Target, NTP pyrophosphohydrolase MazG putative catalytic core domain-containing protein: MNKSINDLVKAAHENAVSKGWWDEERSFGEIVALIHSEASEALEDYRNGHAPTDEWYQHKIDGYSVMQLTDEYKPCGIPSELADIVIRVMDACGRYGIDLEQAISEKMAYNATRPQRHGGKVI

Starting design, a 72-residue minibinder: NNYKGIPFTPEVQEDIEYTLAELHDEMIAKVDSLSNEQVIRLSRLYRQMVQALLDKDAERFYELRDEFEAVL

Computed backbone of the complex, before any changes:
């Protein structure tokens, strides 16, 4: 069985703590700014002409790109930037004790009850 | 420049964080009217501004903010 959302929250936060990210105080405003910057990176990739599904791997030292992941390469592309957004959200949820799985479940249930979208008008 | 010697006080950090949120909203509001080159430049500048915040470097932040606004 794959990890649950809350398992991923725990793993993301434990990794951030282990790397010293939380050794200093981090304001909520900094966290939001970082999430925005990951979204901006995805937009940059798109405006550079990459399809949303394009993936490549860049050598960490010399920047040479390949199509397959190895330990010496970092993931690149819109899927990776979107993953970075989610990882930052999960780390923050772990930091603040937010039950992200429950929050997602509640929001998805609410969204499923909404009327069909009609150009921004609800009847 | 006008930003040399600005201390990185809690008030400055709060101003920077507010400014980042506001500038992101402005970029998104204009995204359909901006060229691809402008969007790429703005996205790179935004990342640099966030790094300046993390580095507690107010002078660099405000220099980058001026560049960002000039593209908008």
């Amino acid at each position: 069985m794959n990890k649950s959302i809350n398992d991923l929250v725990k793993a993301a936060h434990e990794n951030a703590v282990s790397k010293g990210w939380w050794d200093e105080e981090r304001s909520f405003g900094e966290i939001v700014a970082l999430i925005h910057s990951e979204a901006s990176e995805a937009l940059e990739d798109y405006r550079n002409g990459h399809a949303p599904t394009d993936e490549w791997y860049q050598h960490k030292i010399d920047g040479y790109s390949v199509m397959q992941l190895t330990d010496e390469y970092k993931p690149c592309g819109i899927p990776s930037e979107l993953a970075d957004i989610v990882i930052r959200v999960m780390d923050a949820c772990g930091r603040y004790g937010i039950d992200l799985e429950q929050a997602i479940s509640e929001k998805m249930a609410y969204n499923a009850t909404r009327p069909q979208r009609h150009g921004g008008k609800v009847i | 420049n006008n930003y040399k010697g600005i201390p990185f006080t809690p008030e400055v950090q709060e101003d920077i964080e507010y400014t980042l949120a506001e500038l992101h909203d402005e970029m998104i509001a204009k995204v359909d009217s901006l060229s691809n080159e402008q969007v790429i430049r703005l996205s790179r500048l935004y990342r640099q501004m966030v790094q300046a915040l993390l580095d507690k470097d107010a002078e660099r932040f405000y220099e980058l903010r001026d560049e960002f606004e000039a593209v908008l």

Every structure and every verdict below is a prediction model's opinion of the interface, computed rather than measured at the bench.

## Mutant 1: position 43

Problem: Serine 43 sits in the binder's helix 2. Would the substitution serine 43 to tyrosine disrupt binding to the target?

Solution: Yes, binding is predicted to be weaker than in the starting design, which remains the best design so far. The original Ser43 rests against the target's Ser40 and its side chain hydrogen-bonds to that residue's backbone. For Tyr43 the model settles on no reliable placement, so those contacts cannot be counted on. A likely reason is size: tyrosine is far bulkier than serine.

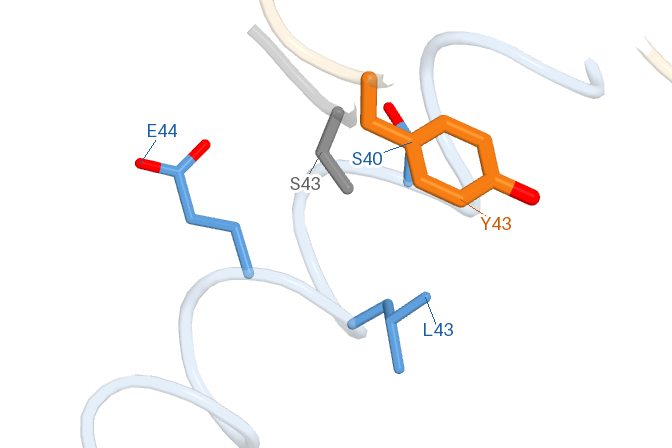
Serine 43 to tyrosine, with the old side chain in gray, the new one in orange and the target's Ser40, Leu43 and Glu44 in blue. In every panel, a dashed line is a polar contact in that particular model; the description keeps to bonds found in a majority of the models.

## Mutant 2: position 24

Problem: Histidine 24 lies in the binder's helix 1. Is the histidine 24 to tryptophan variant better, worse, or the same as the best design so far for binding the target?

Solution: Better, by the model's estimate, and Trp24 is carried forward. His24 touches only the target's His36. Trp24 keeps that contact and also covers the target's Ala39 and Ser40. Nearby, the binder's Arg47 and Val50 now pack against the target's Ser37, while Ser43 loses its hydrogen bond and Tyr46 its contact with Ser37. The gain plausibly comes from the larger aromatic surface of tryptophan.

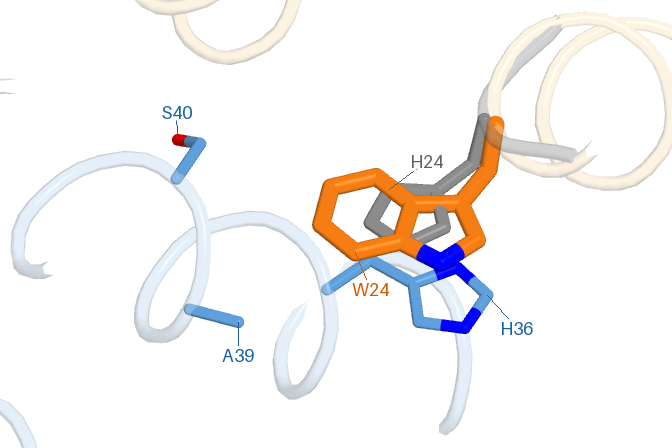
Histidine 24 to tryptophan, beside the target's His36, Ala39 and Ser40.

## Mutant 3: position 39

Problem: Valine 39 is in helix 2 of the binder. True or false: valine 39 to tyrosine would boost the binder's affinity for the target.

Solution: False; predicted affinity goes down, and valine stays. This result looks odd at first. Val39 packs on the target's Leu43 and Arg47; Tyr39 keeps both, adds Glu44, and hydrogen-bonds to Ser40. Elsewhere, though, the binder's Trp24 loses Ala39 and its Asn36 loses a hydrogen bond to the target's Arg47. Those losses may outweigh the new polar contacts, but the contact list alone does not settle it.

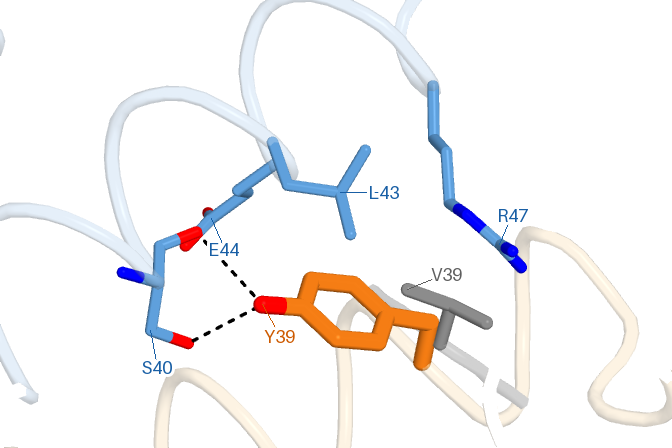
Valine 39 to tyrosine, with the target's Ser40, Leu43, Glu44 and Arg47.

## Mutant 4: position 46

Problem: Tyrosine 46 is also in helix 2. Does tyrosine 46 to phenylalanine render the binder less effective at binding the target?

Solution: No; the model rates it about equally effective, so the best design so far keeps its tyrosine. Tyr46 packs on the target's His36 and hydrogen-bonds to it. Phe46 gives up the hydrogen bond, keeps the packing, and reaches Ser37 as well. The aromatic ring probably matters more here than the hydroxyl.

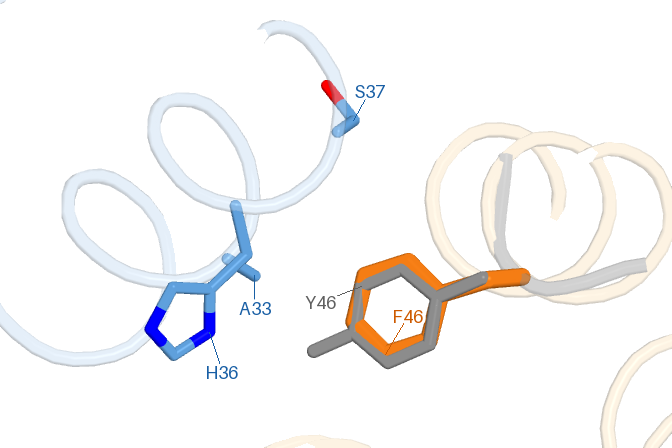
Tyrosine 46 to phenylalanine, near the target's Ala33, His36 and Ser37.

## Mutant 5: positions 35 and 44

Problem: This mutant carries two substitutions, serine 35 to glutamate in the loop just before helix 2 and arginine 44 to asparagine within that helix. Is the pair harmful or helpful to the complex with the target?

Solution: Harmful, according to the prediction, and neither is kept. Residue 35 makes only a glancing contact with the target's Arg47, before and after. The binder's Arg44 packs on the target's Glu44 and forms a salt bridge with it; Asn44 scarcely reaches that glutamate. Losing a charge pair is the likelier cause, since asparagine is neutral, but the two substitutions are not tested apart.

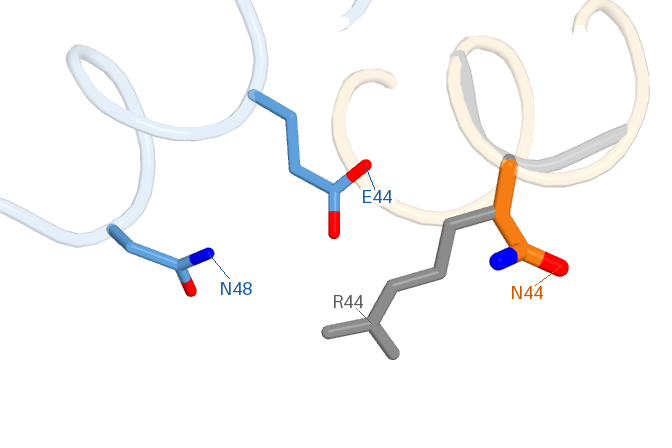
Arginine 44 to asparagine, with the target's Glu44 and Asn48.

## Mutant 6: positions 13 and 53

Problem: Two substitutions come together again: glutamine 13 to methionine in helix 1 and leucine 53 to phenylalanine in helix 2. Is the pair likely to be harmful to binding?

Solution: Yes, likely harmful in the model's view, and the best design so far is unchanged. Gln13 lightly grazes the target's Ser27 and Glu30, while Met13 holds no steady contact. Residue 53 packs on Glu30 either way. The binder's Glu17 even moves out of an unfavorable closeness to Glu30, which should help if anything. These contacts do not really explain the loss.

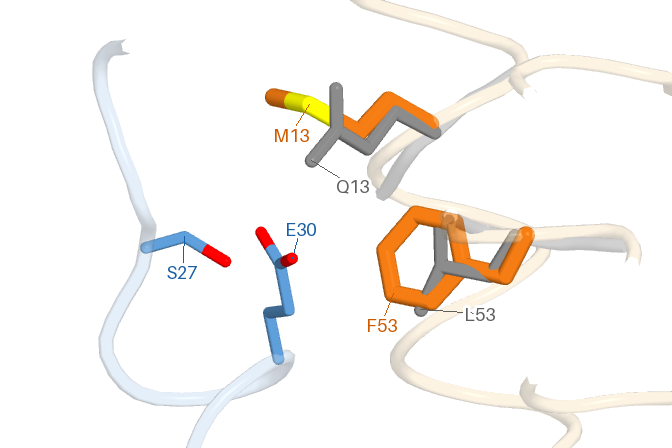
Glutamine 13 to methionine and leucine 53 to phenylalanine, around the target's Ser27 and Glu30.

## Mutant 7: positions 43 and 56

Problem: Position 43 returns with a different residue. Would serine 43 to threonine in helix 2, combined with lysine 56 to arginine in the loop after it, disrupt binding to the target?

Solution: No, the pair is predicted to enhance binding by a large margin, and both Thr43 and Arg56 are carried forward. Ser43 packs on the target's Ser40; Thr43 does too and adds Leu43. Lys56 hardly meets the target's Glu24, whereas Arg56 forms salt bridges with Glu24 and Glu30, despite sitting near the like-charged Arg26. A little extra nonpolar surface and new charge pairing both fit the gain, but the credit cannot be divided.

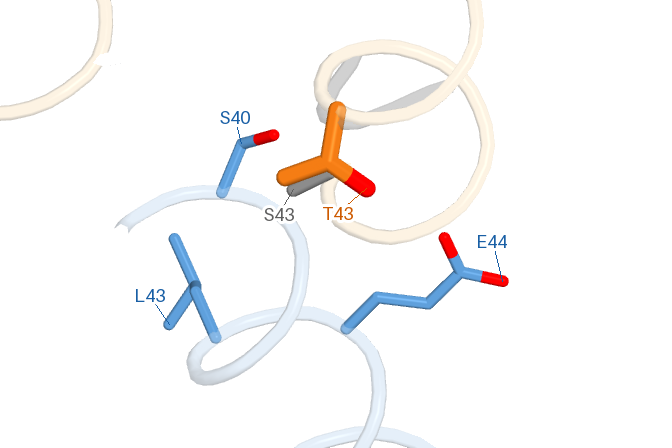
Serine 43 to threonine, with the target's Ser40, Leu43 and Glu44.

## Mutant 8: position 46

Problem: The best design so far now holds Trp24, Thr43 and Arg56. On this new background, is the tyrosine 46 to phenylalanine variant better, worse, or the same for binding the target?

Solution: About the same, the model says, so tyrosine stays. As before, Phe46 loses the hydrogen bond to the target's His36, keeps its packing there and gains contact with Ser37. The ring again appears to be sufficient.

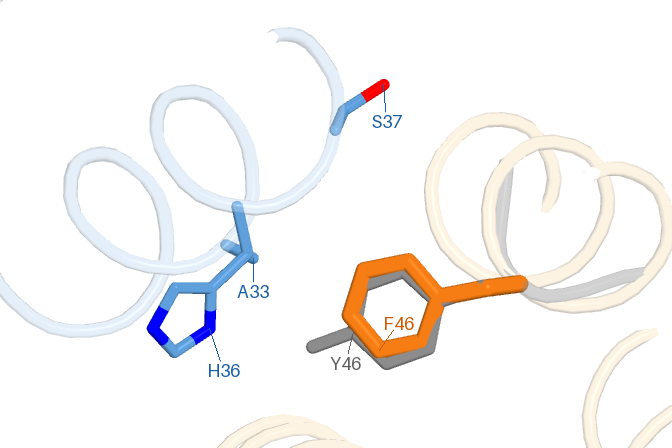
Tyrosine 46 to phenylalanine on the newer background, with the target's Ala33, His36 and Ser37.

## Mutant 9: positions 36 and 47

Problem: Both residues are in helix 2. True or false: asparagine 36 to serine together with arginine 47 to histidine would boost the binder's affinity for the target.

Solution: False; predicted affinity drops sharply, and neither substitution is kept. Asn36 packs on the target's Arg47 and hydrogen-bonds to it; Ser36 only packs. The binder's Arg47 forms salt bridges with the target's Glu41 and Glu44 and hydrogen-bonds to Ser40. His47 has hydrogen bonds to Ser37 and Glu41 instead. Weaker charge pairing with the glutamates is a plausible cause, though the pair is judged as one.

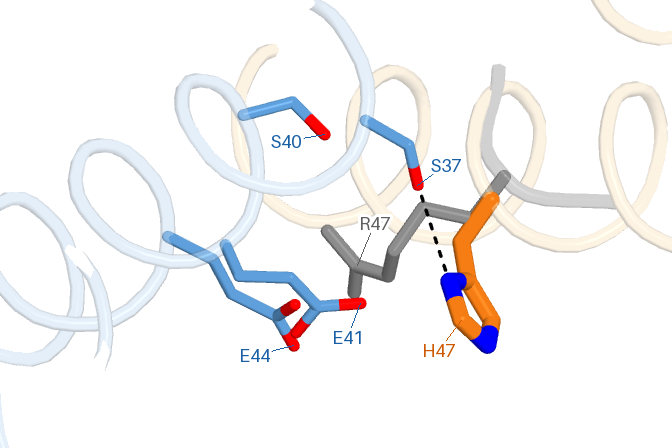
Arginine 47 to histidine, facing the target's Ser37, Ser40, Glu41 and Glu44.

## Mutant 10: positions 39 and 43

Problem: Does valine 39 to tyrosine, joined with threonine 43 to serine, render the binder less effective at binding the target?

Solution: Yes, far less effective by prediction, and the best design so far stands. Tyr39 adds hydrogen bonds to the target's Ser40 and packing on Glu44. Ser43 gains hydrogen bonds to Ser40 and Glu44 but no longer packs on Leu43. The binder's Val31 also leaves Leu43, and Trp24 leaves Ala39. Lost nonpolar contact may cost more than the added polar bonds return.

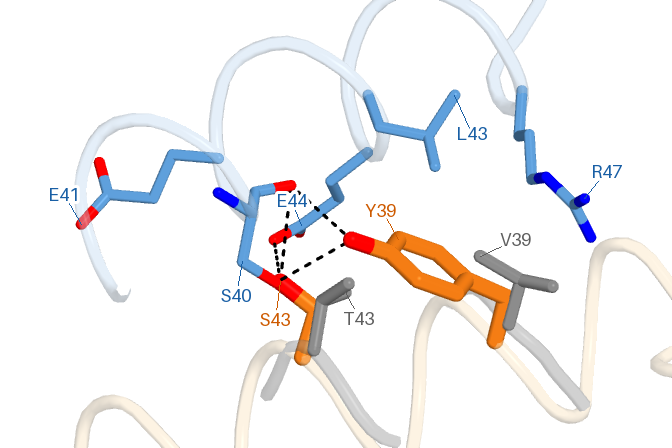
Valine 39 to tyrosine and threonine 43 to serine, with the target's Ser40, Glu41, Leu43, Glu44 and Arg47.

## Mutant 11: position 39

Problem: Now one substitution stands alone on the best design so far. Is valine 39 to tyrosine harmful or helpful to the complex with the target?

Solution: Harmful, and strongly so in the prediction; valine remains. Tyr39 packs only on the target's Arg47, giving up Leu43. The binder's Val31 loses Leu43 as well, and Asn36 stops packing on Arg47. The larger, more polar tyrosine seems poorly suited to this nonpolar spot.

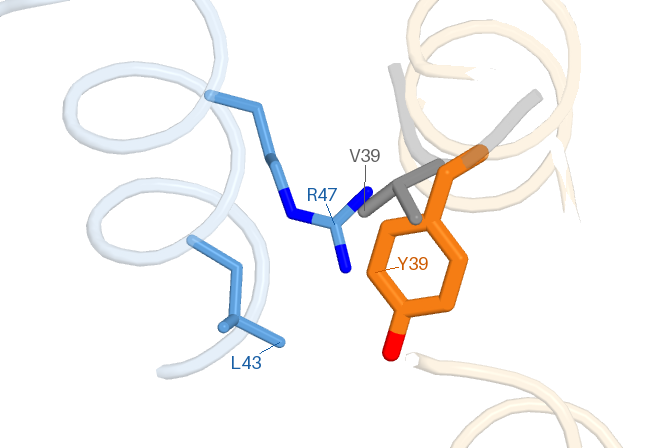
Valine 39 to tyrosine alone, with the target's Leu43 and Arg47.

## Mutant 12: positions 37 and 39

Problem: Both positions are in helix 2. Is glutamate 37 to valine, paired with valine 39 to tyrosine, likely to be harmful to binding?

Solution: Yes, likely very harmful, the model predicts, and neither is adopted. Residue 37 has no steady contact with the target in either form. Tyr39 keeps Leu43 and Arg47 this time, yet the binder's Val31 and Thr43 both lose Leu43. The previous mutant shows that Tyr39 alone brings a large predicted loss, so Val37 need not be blamed, and it offers no rescue.

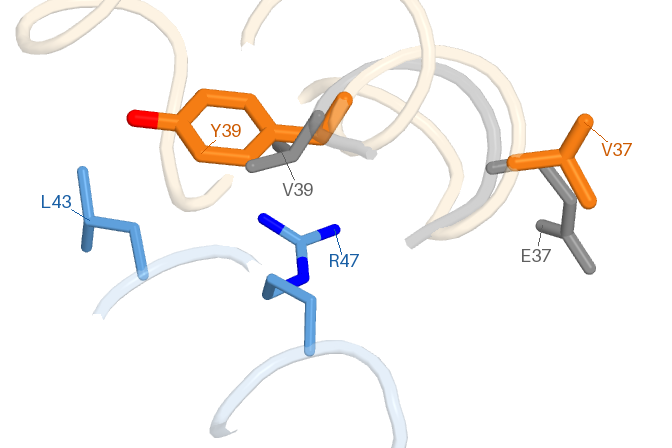
Glutamate 37 to valine and valine 39 to tyrosine, with the target's Leu43 and Arg47.

## Mutant 13: positions 24 and 39

Problem: Would tryptophan 24 to tyrosine in helix 1, along with valine 39 to tyrosine in helix 2, disrupt binding to the target?

Solution: Yes, binding is predicted to suffer badly, and both original residues stay. Tyr24 keeps the target's His36 but loses Ala39 and Ser40. Tyr39 gathers contacts with Ser40 and Glu44, while the binder's Ile40 loses Arg47 and Asn48. Reduced aromatic coverage at position 24 may add to the trouble already seen at 39, but this mutant cannot separate them.

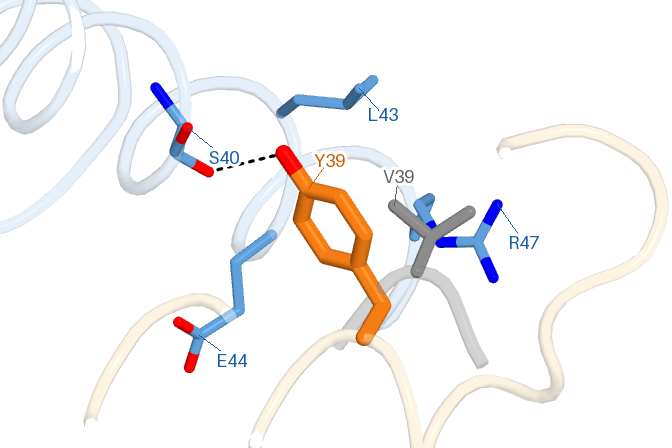
Valine 39 to tyrosine, with the target's Ser40, Leu43, Glu44 and Arg47.

## Mutant 14: positions 40 and 43

Problem: Two helix 2 residues change, isoleucine 40 to threonine and threonine 43 to serine. Is this variant better, worse, or the same as the best design so far for binding the target?

Solution: Worse, by the model's reckoning, so both originals stay. Ile40 packs on the target's Glu44, Arg47 and Asn48; Thr40 packs only on Glu44 and hydrogen-bonds to Asn48. Ser43 gains hydrogen bonds to Ser40 and Glu44 but loses Leu43. Both substitutions trim nonpolar surface, which probably hurts, and their shares are unknown.

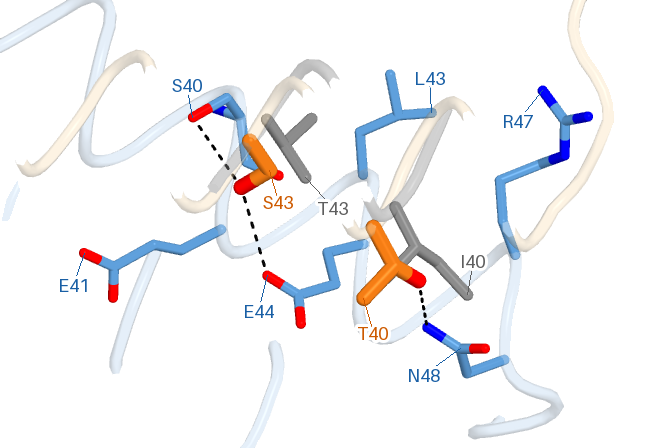
Isoleucine 40 to threonine and threonine 43 to serine, with the target's Ser40, Glu41, Leu43, Glu44, Arg47 and Asn48.

## Mutant 15: position 24

Problem: True or false: tryptophan 24 to tyrosine, on its own, would boost the binder's affinity for the target.

Solution: False; predicted affinity falls a long way, and tryptophan stays. Tyr24 still packs on the target's His36 but no longer on Ala39 or Ser40. The binder's Tyr46 also loses its hydrogen bond to His36. An aromatic ring alone is apparently not enough here; the larger one seems to be needed.

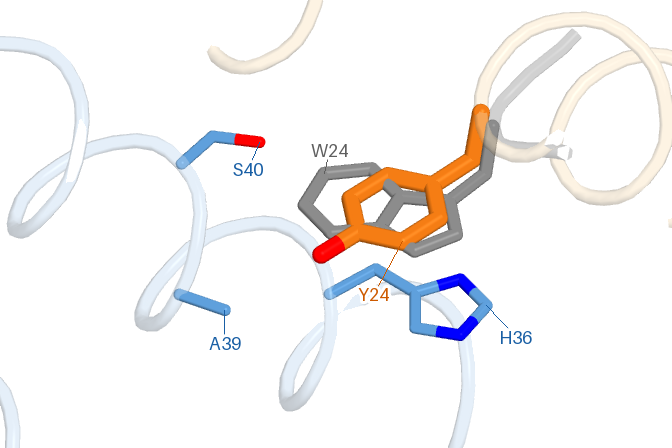
Tryptophan 24 to tyrosine, with the target's His36, Ala39 and Ser40.

## Mutant 16: position 47

Problem: Does arginine 47 to lysine, which preserves the positive charge, render the binder less effective at binding the target?

Solution: Yes, much less effective in the prediction, and arginine is retained. Lys47 keeps packing and a salt bridge with the target's Glu41. It loses the salt bridge to Glu44, the hydrogen bonds to Ser40 and the packing on Ser37. Charge alone seems insufficient; arginine can make more hydrogen bonds than lysine.

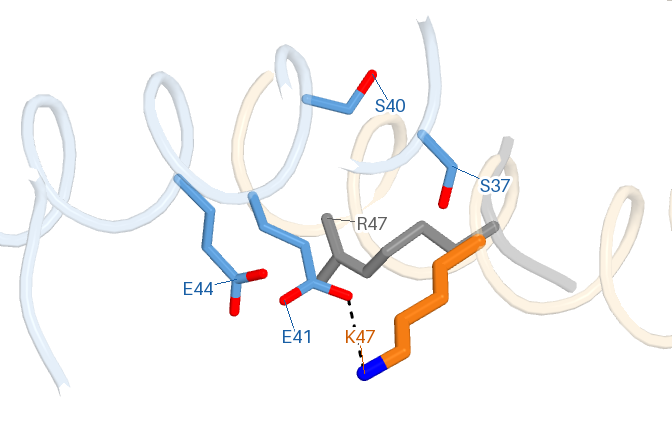
Arginine 47 to lysine, with the target's Ser37, Ser40, Glu41 and Glu44.

## Mutant 17: positions 39 and 47

Problem: Is valine 39 to tyrosine, together with arginine 47 to lysine, harmful or helpful to the complex with the target?

Solution: Harmful, again by a wide predicted margin, and neither is kept. Tyr39 picks up Ser40 and Glu44, but Lys47 holds only Glu41, and the binder's Trp24 loses both Ala39 and Ser40. Each substitution alone is also predicted to be far worse, so the joint result is no surprise.

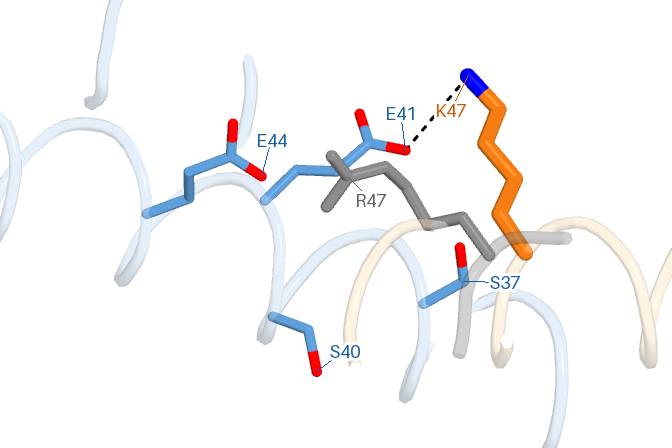
Arginine 47 to lysine, with the target's Ser37, Ser40, Glu41 and Glu44.

## The best design overall

The overall best is the seventh mutant, which differs from the start by histidine 24 to tryptophan, serine 43 to threonine and lysine 56 to arginine. It is predicted to be far better than the starting design.

Final design: NNYKGIPFTPEVQEDIEYTLAELWDEMIAKVDSLSNEQVIRLTRLYRQMVQALLDRDAERFYELRDEFEAVL

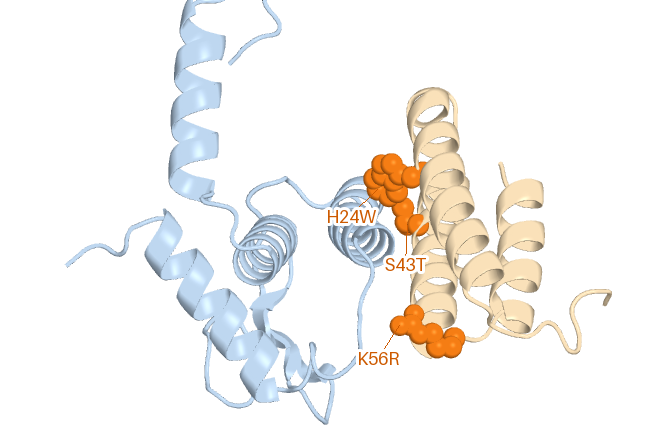
The whole final complex, target pale blue and binder pale orange, with the side chains that differ from the start as orange spheres.

## What this target wants from a binder

The predictions favor a binder whose helix 2 carries most of the interface, with help from helix 1. At position 24, they favor tryptophan, which spans the target's His36, Ala39 and Ser40; histidine and tyrosine both fare worse. At position 39, they favor compact, nonpolar valine against Leu43 and Arg47. Tyrosine there lowers the ranking every time, even when it adds hydrogen bonds, so a longer contact list is no guarantee of a better design.

At position 47, arginine suits the target's Glu41 and Glu44. Lysine alone is clearly worse, and histidine fails in company with another change. Arginine 44, facing the target's Glu44, and arginine 56, facing Glu24 and Glu30, follow the same logic of positive against negative, though neither is tested alone.

Position 43 seems to want a small side chain. Tyrosine is worse there, and threonine looks preferable to serine, but those two are compared only alongside other changes. Isoleucine at 40 likewise looks worth keeping, with the same doubt. Position 46 needs an aromatic ring more than a hydroxyl, since tyrosine and phenylalanine rank about equally.

What to avoid, then, is bulk at 39 or 43, a smaller ring at 24, and the loss of arginine at 47.